Target, a chemoreceptor zinc-binding domain-containing protein from Roseobacteraceae (possibly a single domain of it): MRDAICAHASWTRTFSECIDHGKLEKTSQDISCDDQCDFGKWLAGLSPSANDPAMKKFNMIKAMHTQFHVEAGKIAVHVENGDRASARTGYEAPHFKRMTHSLIINLNDWREDFRRFS

Starting design, a minibinder of 64 residues: MSDAEIDRRARRAYRRFRRRVRREGLSPASSVIYAAVGLRLETGSPRAADRFLEISREARRRAQ

The site was a largely helical surface where the target's aromatic F39, W42, F58, W110, F114 and F117 lay alongside its charged D52, R111, D113 and R115. The binder's second helix made most of the contacts, while its first helix reached the target's C-terminal end and its third met target W42. All structures and binding outcomes were computed, not measured. Each variant was made from the best design so far, the incumbent, and compared with it.

With G to I at position 38, the target was predicted to be held far more weakly. The glycine, in the binder's second helix, had only grazed target W110 and F114, and the variant could not be placed with confidence. There was probably too little room for a branched side chain so close to those rings.

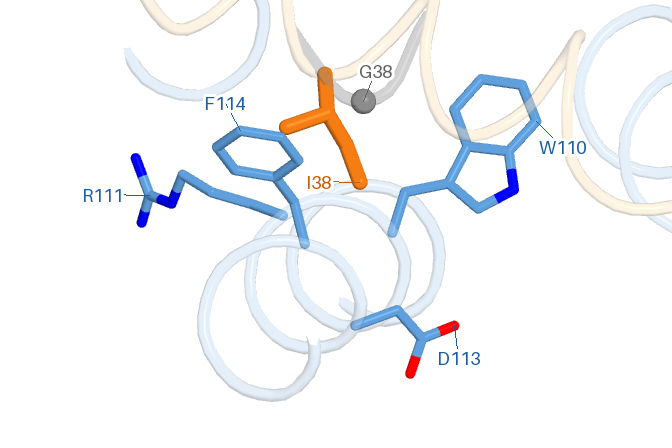
G to I at position 38 near target W110 and F114, with the old residue in gray, the new one in orange and target residues in blue. In every panel, a dashed line is a polar contact in that particular model; the text goes by what most predictions agree on, which may be fewer bonds.

The V to A substitution at position 37 reduced predicted affinity. From the second helix, valine had rested against target W42, F58 and W110, whereas alanine yielded no reliable binding arrangement. A lone methyl group was presumably too small to fill the space among these aromatics.

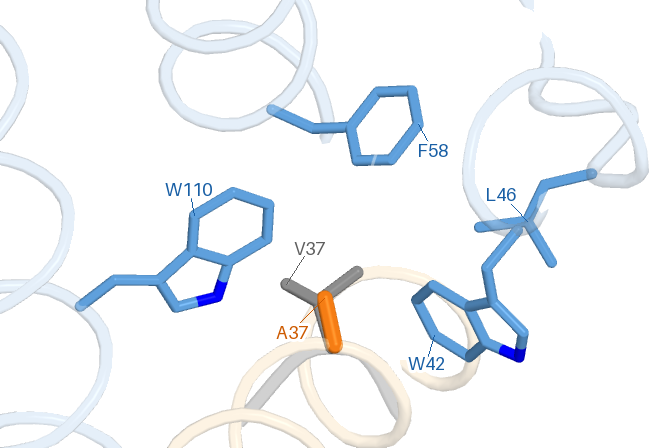
V to A at position 37, with target W42, L46, F58 and W110.

Introduced into the second helix, E to L at position 42 was a neutral change for modelled binding, and the starting design stayed. Glutamate had lain against target F114 and R115. Leucine met target R111 and F114, while binder Y34 lost contact with target F117. One set of packing contacts seemed about as useful as the other.

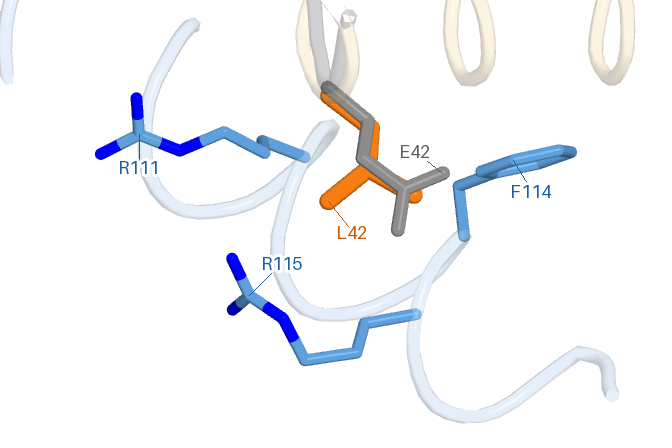
E to L at position 42, with target R111, F114 and R115.

Predicted binding with D to I at position 50 worsened sharply. This third-helix aspartate had formed a hydrogen bond with target W42, and no dependable complex emerged without it. Isoleucine cannot accept a hydrogen bond from a tryptophan's ring NH, which may explain the loss.

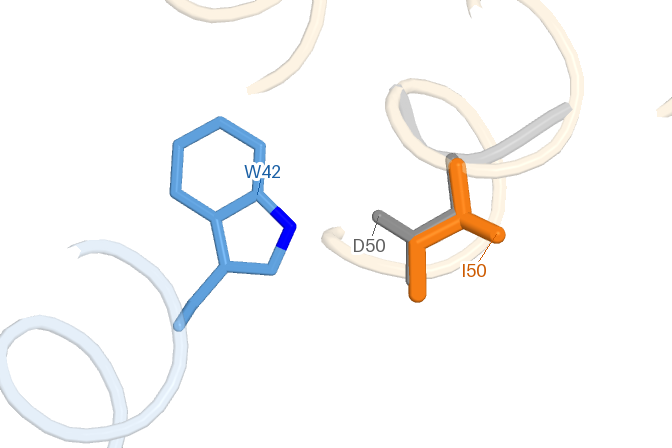
D to I at position 50 beside target W42, with the variant laid onto the earlier design's pose.

Per the model, R to Q at position 20 probably impaired recognition of the target. The first-helix arginine had formed a salt bridge with target D113 and leaned on target F117. The variant's placement was uncertain, so the cost could have come from glutamine's missing charge, its shorter reach or both.

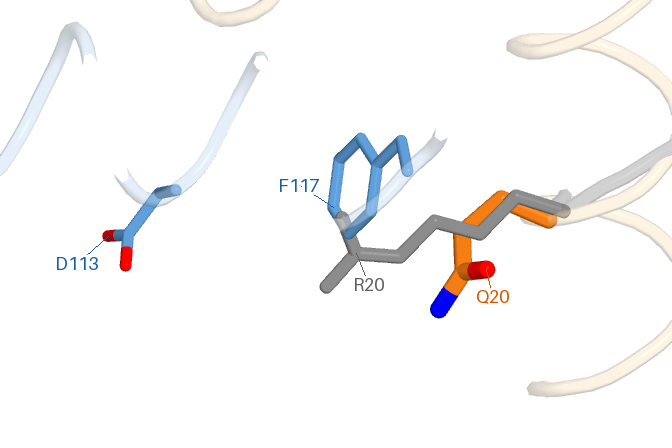
R to Q at position 20, with target D113 and F117.

For the variant with R to A at position 40, computed binding was weaker than the incumbent's. Arginine had extended from the second helix across target F39 and W42, and with alanine the binder found no convincing position. Arginine's long chain and flat tip suit aromatic faces, and truncation probably sacrificed that coverage.

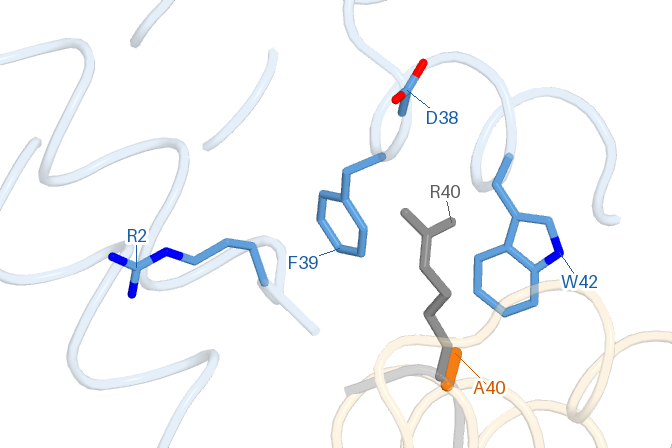
R to A at position 40, with target D38, F39 and W42.

With E to D at position 42, the target was expected to be held far more tightly. Glutamate had simply touched target F114 and R115, but aspartate kept the former contact and made a salt bridge with the latter. Binder A13 also came against target F114. Since the charge was unchanged, the gain probably came from geometry, with the shorter side chain placing its carboxylate better. This variant became the incumbent.

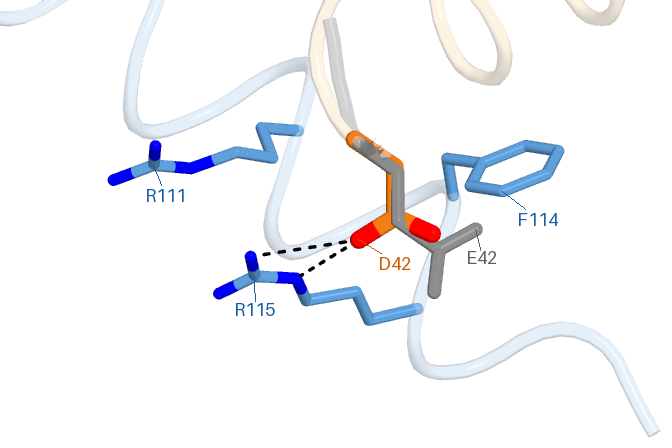
E to D at position 42, with target R111, F114 and R115.

The A to E substitution at position 49 greatly reduced predicted affinity. The third-helix alanine had sat against target W42, and the glutamate variant had no trustworthy fit. A larger, charged group was probably hard to accommodate where a methyl had met the ring.

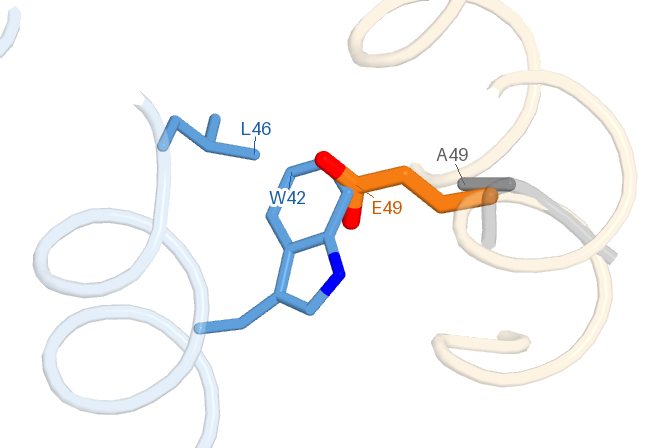
A to E at position 49 beside target W42, with the variant laid onto the earlier design's pose.

Introduced into the third helix, P to A at position 46 made little difference to computed binding and was not kept. In the incumbent, proline touched target M1 and W42, while alanine retained only the tryptophan. Neither the proline ring nor its contact with the target's N-terminus appeared to matter much.

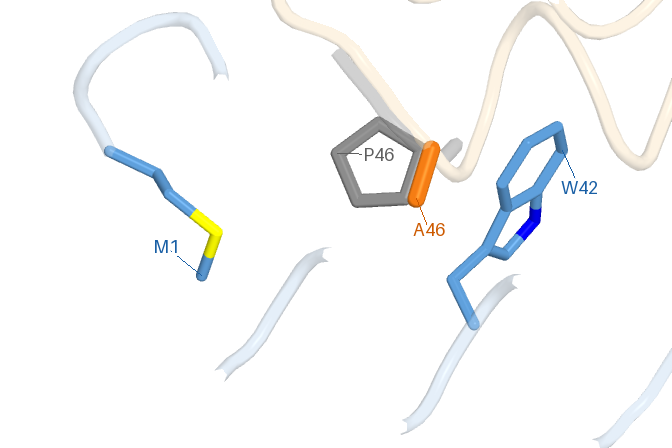
P to A at position 46, with target M1 and W42.

Modelled binding with R to V at position 40 worsened. Valine preserved arginine's contact with target W42 but no longer reached target F39. New contacts, from binder A36 to target W42 and binder V37 to target F39, apparently did not compensate. As with alanine, the side chain seemed too short for this position.

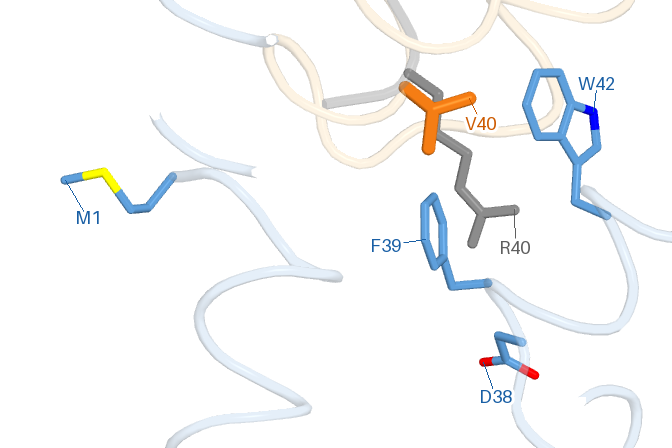
R to V at position 40, with target D38, F39 and W42.

Per the model, L to V at position 41 probably impaired recognition severely. The second-helix leucine had nestled among target F39, L107, W110 and R111, and the valine variant could not be reliably positioned. Hydrophobic character alone seemed insufficient, as valine is shorter and also less comfortable in a helix.

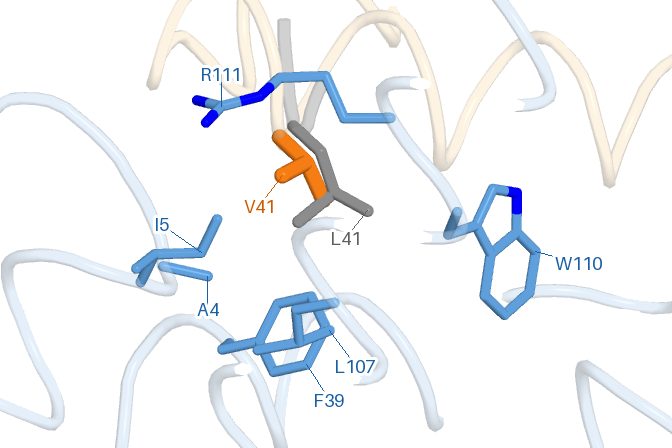
L to V at position 41, with target F39, L107, W110 and R111.

For the variant with D to Q at position 42, predicted binding was far weaker than the incumbent's. Glutamine still touched target F114, but the salt bridge to target R115 was gone. Binder A13 also left target F114, and binder R16 lost its hydrogen bond to the backbone of target R115. The short acid may thus have been steadying neighboring contacts as well.

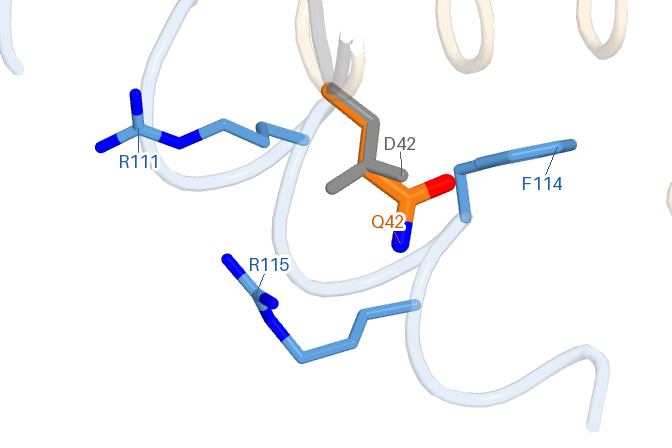
D to Q at position 42, with target R111, F114 and R115.

With R to Q at position 16, the target was predicted to be held more weakly. In the incumbent, this first-helix arginine hydrogen-bonded to the backbone of target R115 and F117 and lay against the latter. Glutamine touched target F117 and S118 without those bonds, and binder Y34 lost contact with target F117. Arginine's ability to donate hydrogen bonds at long reach probably suited the carbonyls at the end of the target's helix.

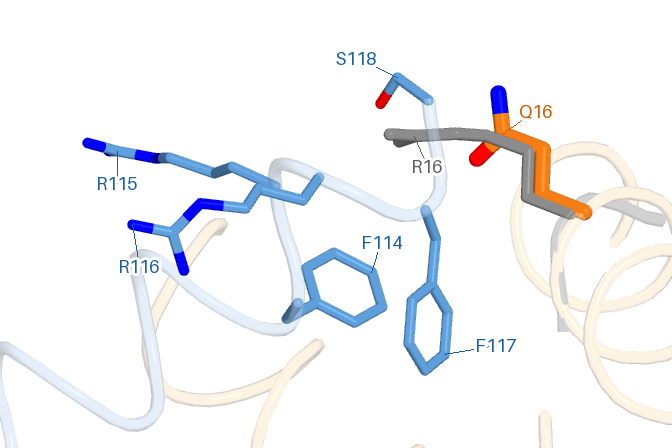
R to Q at position 16, with target R115, F117 and S118.

The F to D substitution at position 17 enhanced predicted affinity, and it was carried forward alongside binder D42. The first-helix phenylalanine had pressed on target F117, which aspartate scarcely reached. Binder S30 gained contact with target M55 and binder A36 with target W42, while binder R20 lost its salt bridge to target D113. The binder may have settled differently, but these mixed changes did not clearly explain the gain.

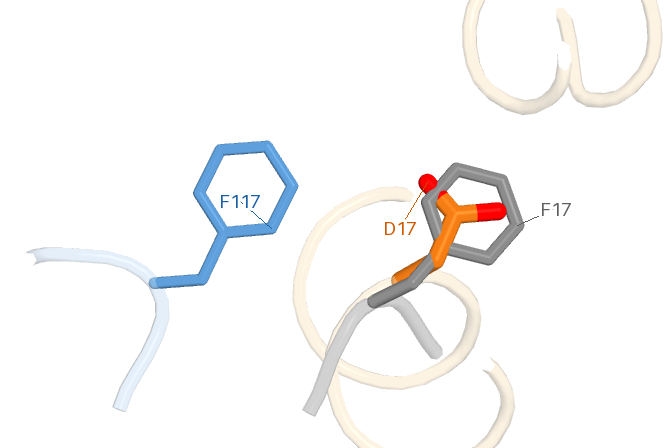
F to D at position 17, with target F117.

Introduced into this new incumbent, A to I at position 49 was a major setback for modelled binding. Alanine had fitted against target W42, whereas isoleucine left the complex poorly defined. With both a charged and a hydrophobic replacement faring badly, size was the likeliest constraint.

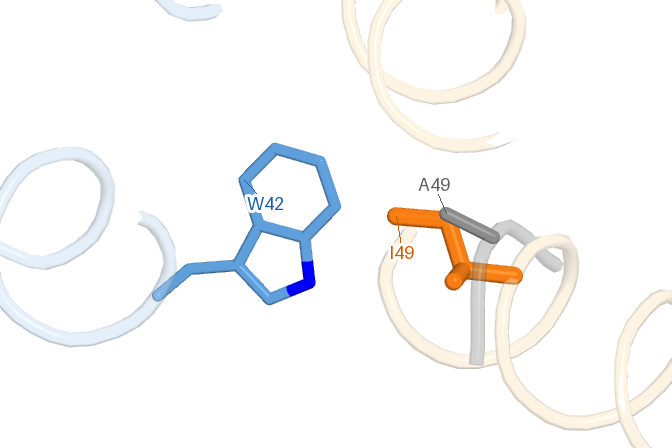
A to I at position 49, with target W42.

Computed binding with D to L at position 42 worsened. Leucine touched target R111, F114 and R115 but could not form aspartate's salt bridge. Binder A13 lost contact with target F114, and binder Y34 lost its packing against target D113 and F117. Leucine had earlier matched a glutamate that made no salt bridge, so aspartate's advantage plausibly lay in a well-placed charge.

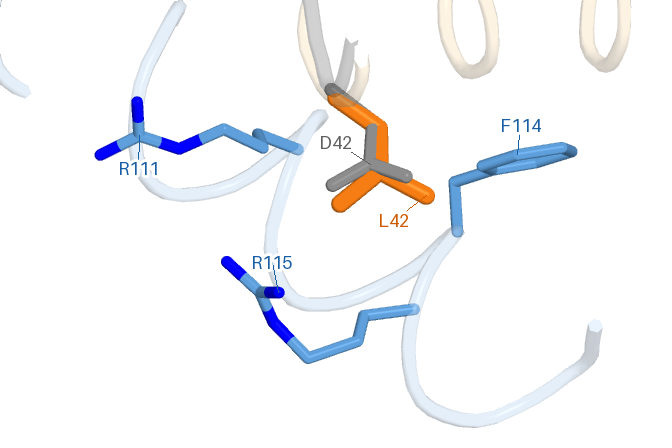
D to L at position 42, with target R111, F114 and R115.

Per the model, V to L at position 37 probably left recognition intact, and the incumbent was retained. Leucine kept valine's contacts with target W42, F58 and W110 and added target F39. Binder Y34 gained hydrogen bonds to the backbone of target D113 and F114, as well as packing against the latter, but binder A13 parted from target F114 and binder L41 from target F39. The gains and losses appeared to cancel.

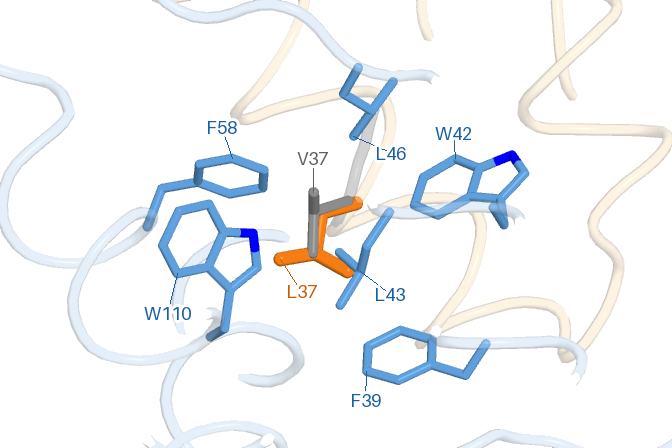
V to L at position 37, with target F39, W42, F58 and W110.

For the variant with R to W at position 16, predicted binding was much weaker than the incumbent's. Tryptophan spread over target F114, F117 and S118 and hydrogen-bonded to the backbone of target F117, but lacked arginine's bond to the backbone of target R115. Binder R20 and Y34 both lost contact with target F117, and Y34 also stopped packing against target D113. Glutamine had lacked the same backbone bond, and the bulky ring may have added to the cost by displacing its neighbors.

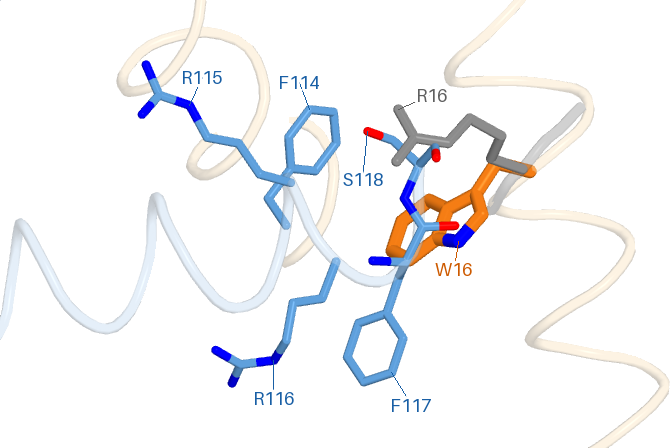
R to W at position 16, with target F114, R115, F117 and S118.

The best design overall carried two mutations, E to D at position 42 and F to D at position 17. It was predicted to bind far better than the start, and its interface was modelled with confidence.

Final design: MSDAEIDRRARRAYRRDRRRVRREGLSPASSVIYAAVGLRLDTGSPRAADRFLEISREARRRAQ

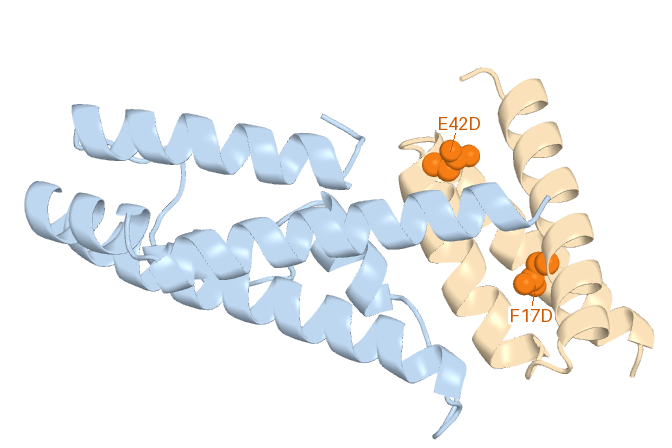
The whole final complex, with the target in pale blue, the binder in pale orange and the side chains that differ from the start as orange spheres.

The predictions favored a binder whose second helix fitted closely against the target's aromatics: glycine at 38, valine or leucine at 37, leucine at 41 and the long arginine at 40. At 42 they preferred aspartate, paired with target R115, over glutamate, glutamine or leucine. Binder S30, I33, Y34 and L39 also lined the interface, but their preferences went untested.

On the third helix, the predictions favored a small alanine at 49 and a hydrogen-bonding aspartate at 50, both facing target W42, while position 46 accepted proline or alanine. On the first, they favored arginine at 16 to reach the target's backbone, aspartate over phenylalanine at 17, and arginine over glutamine at 20, although the final design did without that residue's salt bridge. The changes they disfavored were added bulk at 38 or 49, shorter side chains at 37, 40 or 41, and giving up the polar bonds at 16, 42 or 50 for hydrophobic surface.